# Side-chain mutations at a nanobody interface with FlgN

The starting design is a 121-residue nanobody (VHH) that sits against a helical surface of the bacterial flagellar protein FlgN. All structures and outcomes here are computed predictions of binding, not measurements.

Target sequence, possibly one domain of the protein: MKKQWDYGRCVSVLGQEIALFKKISAVQDSVRQAVLAREWADFDWKMAEINQLGMEFSSLEQERAGLFACLIGEKAQNQEETAFYALVARLPEDERRELSGLYRTLKMEAIKTRAMNEAFLNYLGEAKTMAAAYLEAVYPARGGKLYTSKGAEASKDLKSMVFNRHI

Starting nanobody: QVQLQESGGGLEQPGGSLRLSCATSGVISNIHLLGWYRQAPGKQRELVATFVLGPTKFYADFVEGRFTISRDNAKNTVYLQMNGLRPEDTAVYYCHALAEGDDDGEDVDYWGQGTQVTVSS

The predicted pose of the binder on its target:
Amino acid sequence: MKKQWDYGRCVSVLGQEIALFKKISAVQDSVRQAVLAREWADFDWKMAEINQLGMEFSSLEQERAGLFACLIGEKAQNQEETAFYALVARLPEDERRELSGLYRTLKMEAIKTRAMNEAFLNYLGEAKTMAAAYLEAVYPARGGKLYTSKGAEASKDLKSMVFNRHI
Amino acid sequence: QVQLQESGGGLEQPGGSLRLSCATSGVISNIHLLGWYRQAPGKQRELVATFVLGPTKFYADFVEGRFTISRDNAKNTVYLQMNGLRPEDTAVYYCHALAEGDDDGEDVDYWGQGTQVTVSS
């Protein structure tokens, strides 16, 4: 059980996740512009890019979970945040502050990305009100539906951020 | 503006008991950790016990069930009940909080002044 905790790798994984959220946010803005300009080929291409970035993020999430499990010695509860703070409580003060800061930055980037996605969906809903009002019961397909349910959407927002496709 | 004040330390015999108290004052928002660390002479400060994100308790391995952390939210006080004291428990015990600071994104460690616990042989 030696050489299982890798502080440097944990910092690197959190930093890479932060960078991915920033890139996703930039591509989301480009998707919004493609919809406004009715550039549906560009929209499709950028949606594929977001899906690819989401898969890269999911891979990093699995690596981070493995790193936390090694330090804690067993799986944390069903709450990743509790496991993270239990981890940092055992670290030296300077490592605790660094990881805690990165973790908060990551959460902030995730919140920004989710807010951009919700704003985009709201915009589309307004623009299609006349046509969609007649079909409101099933407007978003099950796989393309995005909303602010706090329980059902958390991991979906982080892993696969899906913009509603109208093509 | 956050202040932590420990009390209850002292001299005990092996096998004895002490109860440490930490009164918290000021506004602490979004507390992630609230508990106790200790520092023995010549050693680095180490975790003893802490609350994690509200009611979840976490203990260092060396506690081995001898210490119990608790709190009274009405009194803004956190306690450490120490039973089965050993000479190696001799240390300065610090009340600690990790919480969001005033700056965006920065967490801050808050420390009390410490209270001496001495377990004679």
């Amino acid at each position: 059980m030696k050489k299982q905790w890798d502080y440097g790798r944990c910092v690197s994984v959190l930093g890479q996740e932060i960078a991915l959220f920033k890139k996703i946010s930039a591509v989301q803005d480009s998707v919004r512009q493609a919809v406004l300009a009715r550039e549906w080929a560009d929209f499709d291409w950028k949606m594929a890019e977001i899906n690819q970035l989401g898969m890269e993020f999911s891979s990093l999430e699995q690596e981070r979970a493995g790193l936390f499990a090694c330090l804690i010695g067993e799986k944390a509860q069903n709450q990743e945040e509790t496991a993270f703070y239990a981890l940092v409580a055992r670290l030296p003060e300077d490592e605790r502050r660094e990881l805690s800061g990165l973790y908060r930055t990551l959460k902030m980037e995730a919140i920004k990305t989710r807010a951009m996605n919700e704003a985009f969906l709201n915009y589309l809903g307004e623009a299609k009100t006349m046509a969609a009002a007649y079909l409101e019961a099933v407007y978003p397909a099950r796989g393309g539906k995005l909303y602010t349910s706090k329980g059902a959407e958390a991991s979906k927002d982080l892993k696969s951020m899906v913009f509603n496709r109208h093509i | 503006q956050v202040q932590l004040q420990e009390s209850g330390g002292g001299l005990e015999q092996p096998g004895g008991s002490l109860r440490l108290s930490c009164a918290t004052s000021g506004v602490i928002s979004n507390i992630h950790l609230l508990g106790w660390y200790r520092q023995a002479p010549g050693k680095q400060r180490e975790l003893v016990a802490t609350f994690v994100l509200g009611p979840t308790k976490f203990y260092a391995d060396f506690v081995e069930g001898r210490f119990t952390i608790s709190r009274d939210n009405a009194k803004n006080t956190v306690y450490l009940q120490m039973n089965g004291l050993r000479p190696e428990d001799t240390a300065v015990y610090y009340c600690h909080a990790l919480a969001e600071g005033d700056d965006d994104g920065e967490d801050v460690d808050y420390w009390g002044q410490g209270t001496q616990v001495t377990v004679s042989s």

Numbering is sequential along each chain, not by an antibody scheme.

Binder His32 and Leu33 in CDR1, Val52 and Leu53 in CDR2, and Leu98 in CDR3 gather around target Tyr85. Framework Tyr37 hydrogen-bonds to the target's Arg96 and Ala89 backbone. In the acidic CDR3, Glu100 and Asp107 form salt bridges with target Arg104, and Asp109 with target Arg96. Each variant is built on and compared with the baseline, the best design so far.

## Around target Ala89

Thr50Met, in CDR2, scores below the starting design and is dropped. The threonine only grazes target Ala89, and the methionine finds no lasting partner. Binder Phe58 shifts from target Arg90 toward Ala76 and Thr82, suggesting that the longer side chain disturbs its neighbours.

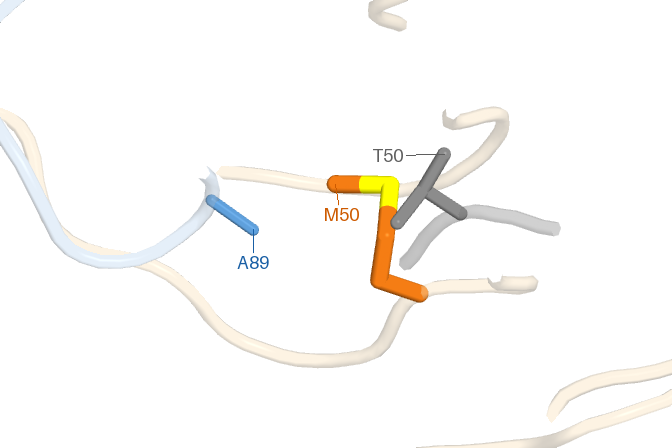
Thr50Met beside target Ala89, with the old side chain gray, the new one orange and the target blue. In every panel, a dashed line is a polar contact in that particular model; the text goes by what most predictions agree on, which may be fewer bonds.

Leu33Tyr, in CDR1, is expected to hurt greatly and is not kept. Tyrosine retains the leucine's contacts with target Tyr85 and Ala89, reaches Arg96 and hydrogen-bonds to the Tyr85 backbone. However, binder Tyr37 loses its bond to target Ala89, while binder Val52 and Leu98 leave target Thr82 and Tyr85, respectively. The ring probably crowds a site that leucine already fills.

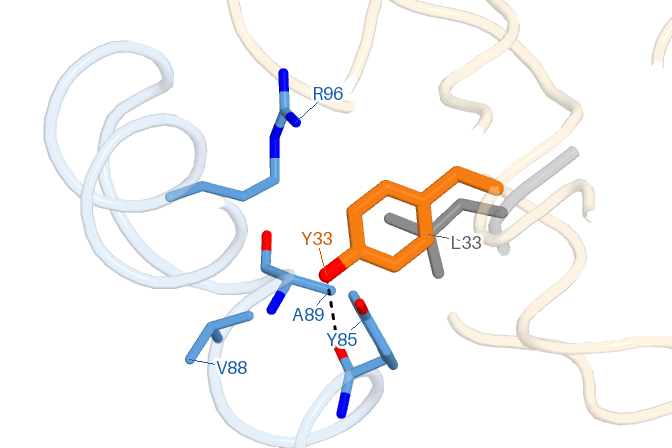
Leu33Tyr with target Tyr85, Val88, Ala89 and Arg96.

## CDR3 and CDR1, from target Tyr85 to Met108

Asp104Tyr scores level with the baseline, which stays unchanged. The binder's aspartate has no steady target contact, whereas tyrosine rests against target Met108. This peripheral hydrophobic contact appears to add little.

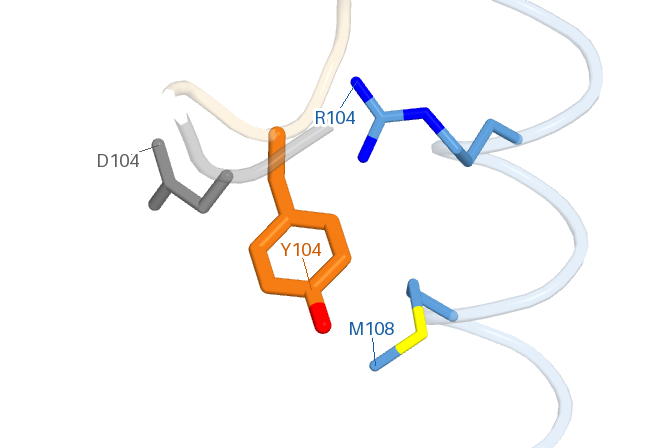
Binder Asp104Tyr with target Arg104 and Met108.

His32Tyr is expected to help and becomes the baseline. Both rings lie against target Tyr85, and the larger may fit better in this setting. CDR3 also adjusts: Asp103 gains a backbone hydrogen bond to target Arg104, and Glu106 and Asp107 engage target Arg97. Binder Glu100 loses its salt bridge and Val52 leaves target Ala86, so the gain is hard to trace to any one contact.

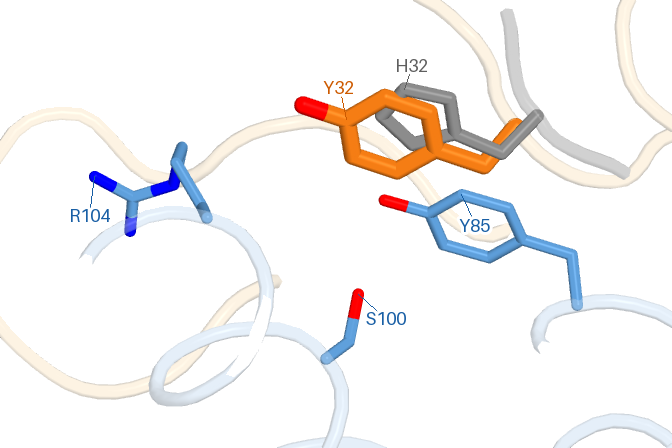
His32Tyr with target Tyr85, Ser100 and Arg104.

Tyr32Leu scores far below the new baseline, so tyrosine stays. Leucine still touches target Tyr85, but binder Leu98 no longer does, and Glu106 and Asp107 release target Arg97. Position 32 may therefore influence how CDR3 settles.

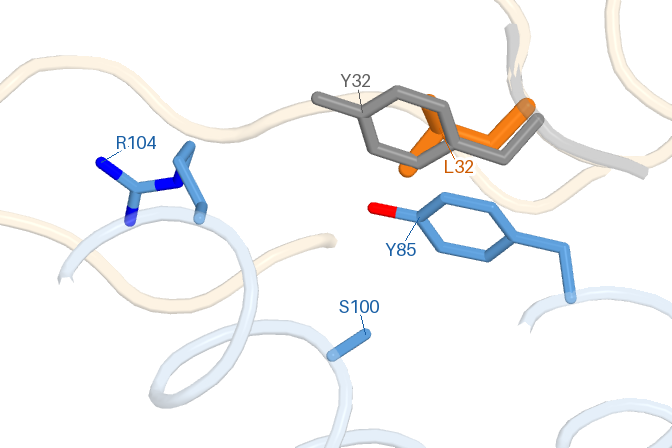
Tyr32Leu with target Tyr85, Ser100 and Arg104.

Together, Leu98Phe and Asp102Glu score above the baseline, and both are carried forward. Phenylalanine keeps the leucine's contacts with target Tyr85 and Arg96 and extends to Arg97 and Ser100, although binder Glu100 and Asp103 lose target Arg104, and Glu106 loses Arg97. A flat ring suits an aromatic neighbour and the aliphatic stems of arginines. Neither acid at binder position 102 holds the target, making Phe98 the likelier cause, though this variant cannot separate them.

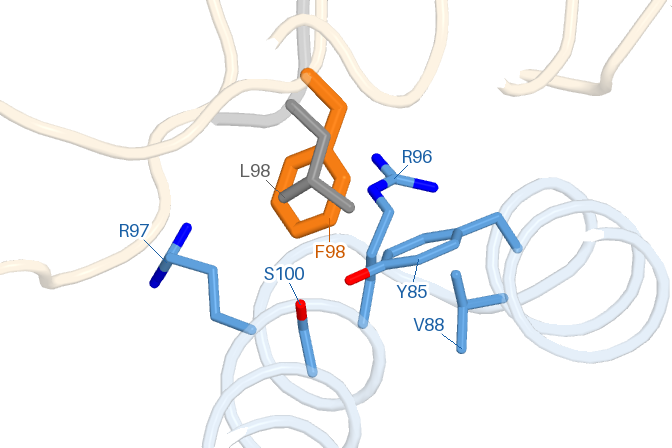
Leu98Phe with target Tyr85, Val88, Arg96, Arg97 and Ser100.

Gly105Tyr with Asp109Thr is expected to hurt greatly, and neither is kept. In the baseline, the Gly105 backbone hydrogen-bonds to target Arg104, and Asp109 pairs with target Arg96 and Arg97 despite the nearby negative charge of Glu93. The variant cannot be placed reliably on the target, so its contacts are unknown. Lost charge pairing or lost glycine flexibility could be responsible.

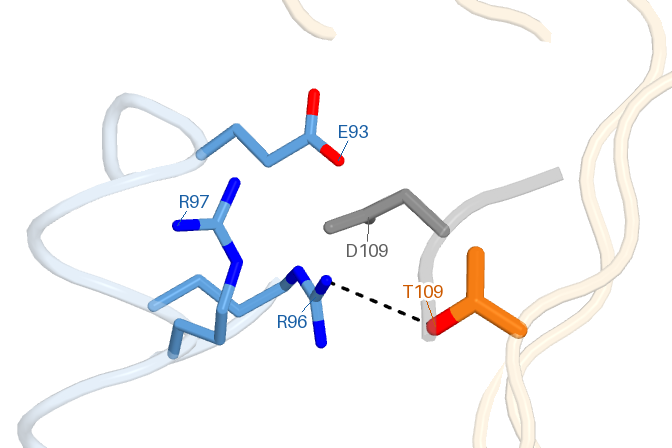
Asp109Thr with target Glu93, Arg96 and Arg97.

The combination of Tyr32Arg and Phe98Ser scores far below the baseline and is discarded. Arg32 stays against target Tyr85 and adds a hydrogen bond to it, but Ser98 merely brushes target Arg96. Binder Tyr37 loses its bond to Arg96, and Asp107 no longer presses against target Ser100. Removing the Phe98 ring plausibly leaves a gap, although an arginine near this basic surface may also contribute.

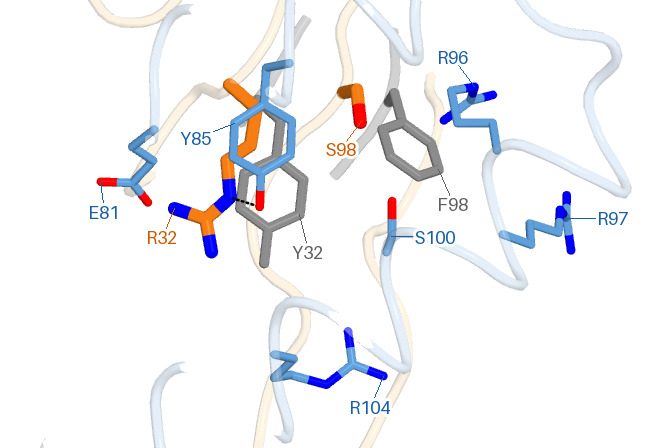
Phe98Ser and Tyr32Arg with target Glu81, Tyr85, Arg96, Arg97, Ser100 and Arg104.

On its own, the reversion Phe98Leu is expected to hurt greatly. Leucine reaches target Tyr85 and Arg96 but not Arg97 or Ser100, and renewed contact between binder Glu100 and target Arg104 does not compensate. Because Glu102 is still present, this variant isolates the value of Phe98, which is retained.

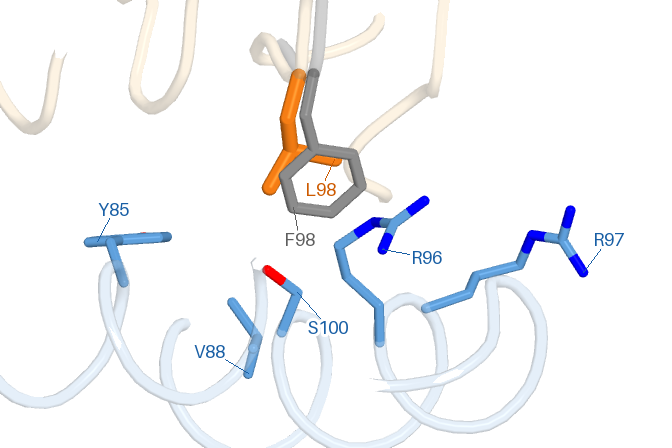
Phe98Leu with target Tyr85, Val88, Arg96, Arg97 and Ser100.

Tyr32Met scores about the same as the baseline and is not adopted. Methionine takes over the contact with target Tyr85. Binder Glu100 regains its salt bridge to target Arg104 while Asp109 loses its bridge to Arg97, changes that may offset each other.

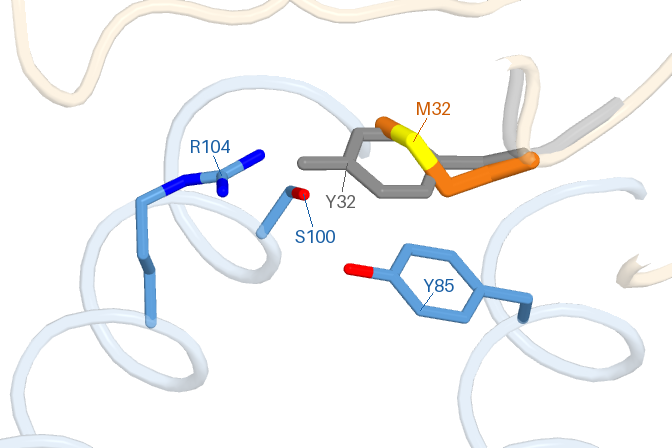
Tyr32Met with target Tyr85, Ser100 and Arg104.

Little change is expected from Tyr32His with Lys57Ile, and the baseline stands. Histidine meets target Tyr85 as tyrosine does, and binder position 57 has no stable target contact in either form. Tyrosine's earlier advantage may fade once Phe98 is present, unless Ile57 masks a loss.

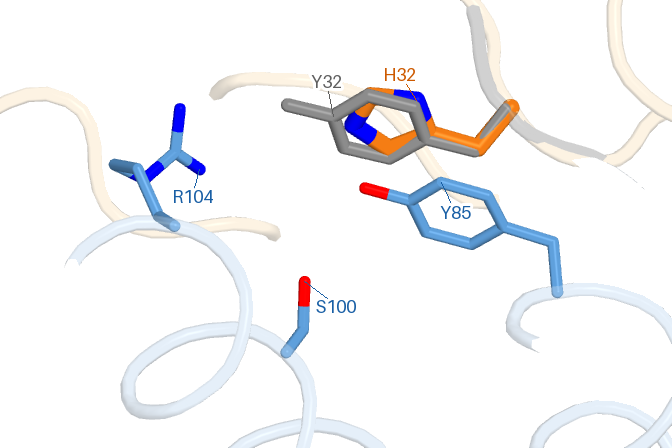
Tyr32His with target Tyr85, Ser100 and Arg104.

Phe98Ile scores far below the baseline and is rejected. No dependable bound structure emerges, so contacts cannot explain the result. A shorter, β-branched side chain presumably cannot cover the target surface that phenylalanine spans between Tyr85 and Ser100.

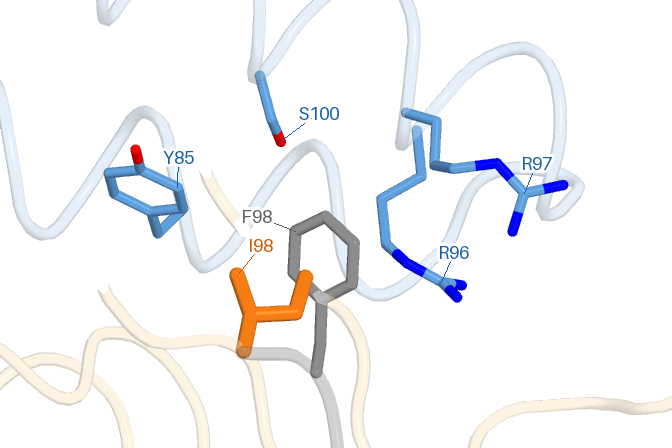
Phe98Ile with target Tyr85, Arg96, Arg97 and Ser100.

## CDR2 and CDR1, from target Lys75 to Arg90

Phe58Asp scores above the baseline and is carried forward. Phenylalanine leans on target Ala86 and Arg90, whereas aspartate forms salt bridges with Lys75 and Arg90. Binder Leu47 and the Tyr59 backbone also engage Arg90. This basic patch seems better served by an opposite charge than by a hydrophobic ring.

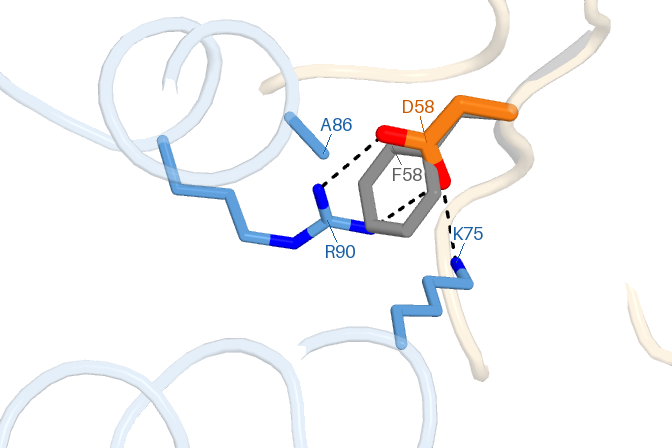
Phe58Asp with target Lys75, Ala86 and Arg90.

Leu53Ile scores on a par with this baseline, so leucine remains. Both isomers touch target Glu81 and Tyr85, and the position of the branch appears unimportant.

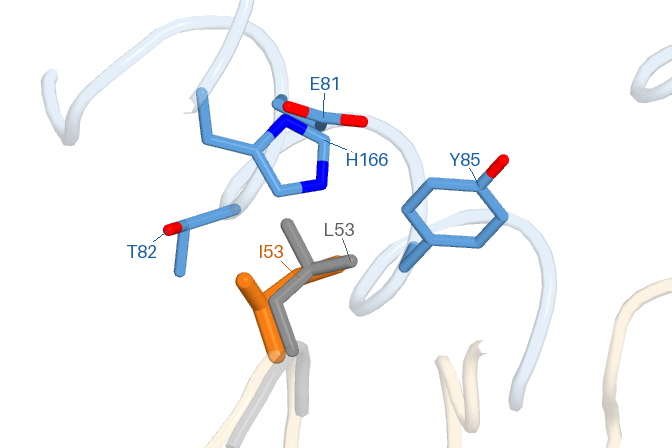
Leu53Ile with target Glu81, Thr82, Tyr85 and His166.

Tyr32Asn is expected neither to help nor to hurt, and is set aside. Asparagine maintains contact with target Tyr85 and adds a hydrogen bond to it, perhaps making up for its smaller surface. With Phe98 present, binder position 32 does not appear to need a ring.

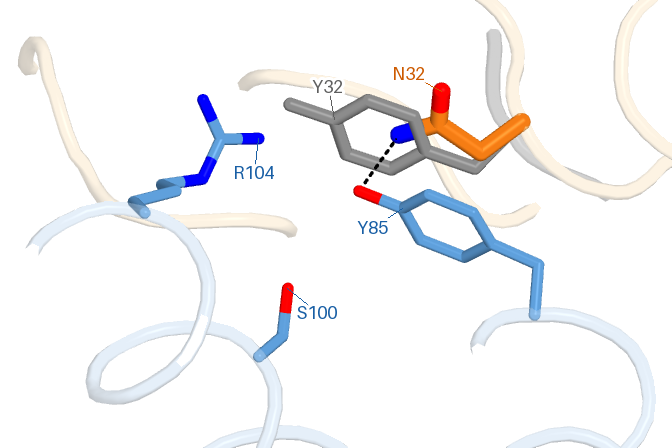
Tyr32Asn with target Tyr85, Ser100 and Arg104.

Leu53Val scores level with the baseline and is not taken up. The smaller valine still reaches target Glu81 and Tyr85, suggesting that a modest aliphatic group suffices here.

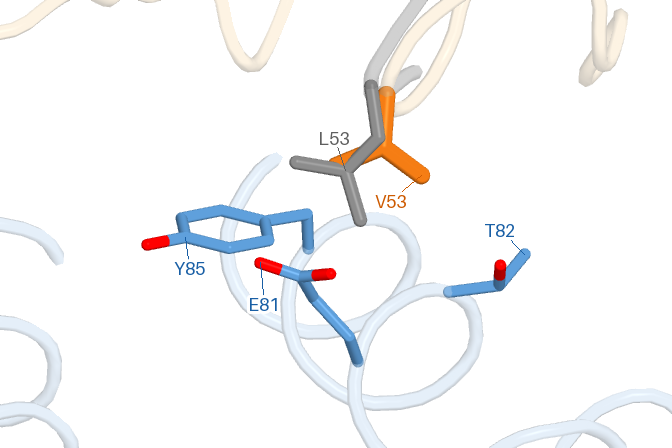
Leu53Val with target Glu81, Thr82 and Tyr85.

## CDR3 around target Ser100

Gly105Tyr with Asp107Glu is expected to make little difference, and neither is kept. Tyr105 only skims target Arg104, losing the glycine's backbone hydrogen bond. Glu107 preserves the salt bridge to Arg104 and touches target Ser100 without hydrogen-bonding to it. Tolerance of Tyr105 here points to Asp109Thr as the costly half of the earlier pair, although that mutation is never tested alone.

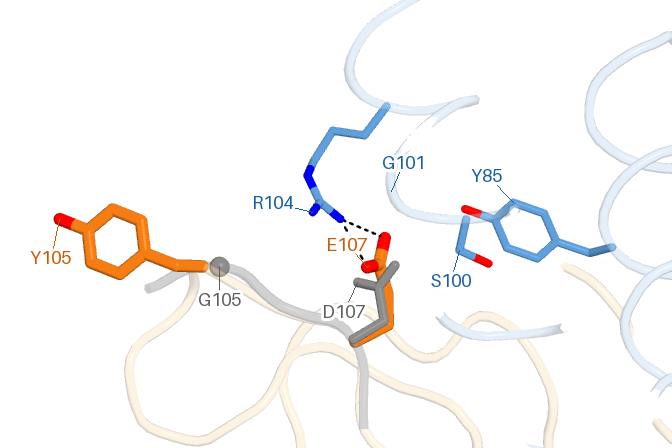
Asp107Glu and Gly105Tyr with target Tyr85, Ser100, Gly101 and Arg104.

Phe98Trp scores far below the baseline, and phenylalanine stays. Tryptophan keeps target Tyr85, Arg96 and Ser100 but trades Arg97 for Val88. In the binder framework, Tyr37 loses its hydrogen bond to target Arg96, and Trp111 loses its hold on target Glu93. The larger ring probably pushes these neighbouring contacts apart.

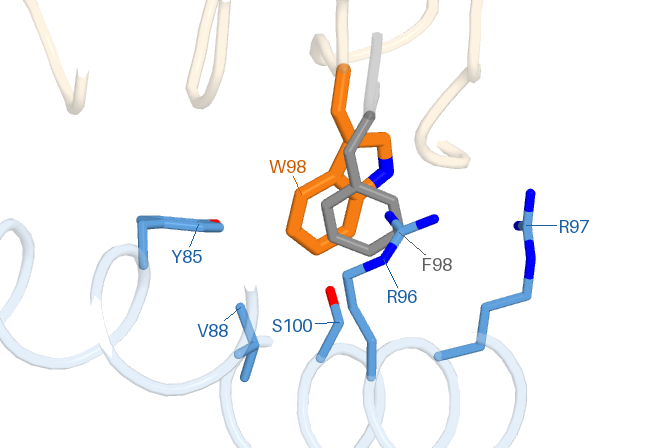
Phe98Trp with target Tyr85, Val88, Arg96, Arg97 and Ser100.

## The whole interface

The best design carries His32Tyr, Phe58Asp, Leu98Phe and Asp102Glu. It scores far above the starting design, and its interface is predicted with confidence.

Final nanobody: QVQLQESGGGLEQPGGSLRLSCATSGVISNIYLLGWYRQAPGKQRELVATFVLGPTKDYADFVEGRFTISRDNAKNTVYLQMNGLRPEDTAVYYCHAFAEGEDDGEDVDYWGQGTQVTVSS

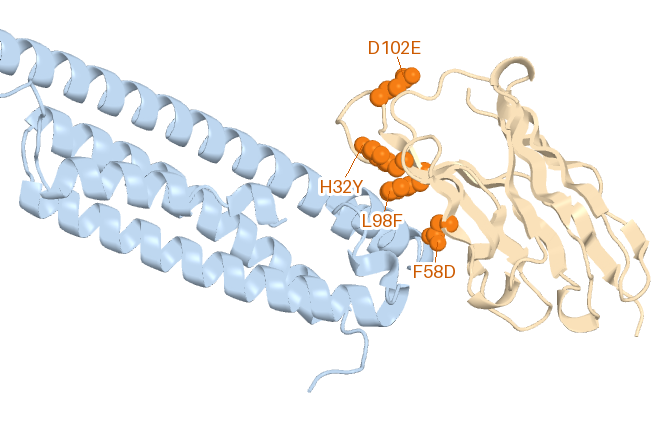
The final complex, with the target pale blue, the binder pale orange and side chains that differ from the start as orange spheres.

The predictions favor a closely fitted core around target Tyr85, flanked by acidic binder residues. Binder position 98 is the most demanding of those explored. Phenylalanine suits it, while leucine, isoleucine and tryptophan score far lower, as does serine paired with Arg32. Leu33 and Thr50 are preferred to the bulkier replacements tried. Position 53 accepts leucine, isoleucine or valine. Tyrosine is a sound choice at 32, where methionine and asparagine match it alongside Phe98, but leucine fares poorly alongside Leu98.

Around this core, the predictions favor Asp58 facing target Lys75 and Arg90, and probably Asp109 facing Arg96 and Arg97. Either acid at binder position 107 can pair with target Arg104. The changes to avoid are those that shrink Phe98, risk these charge pairs, or add bulk at the expense of the hydrogen bonds made by framework Tyr37 and Trp111.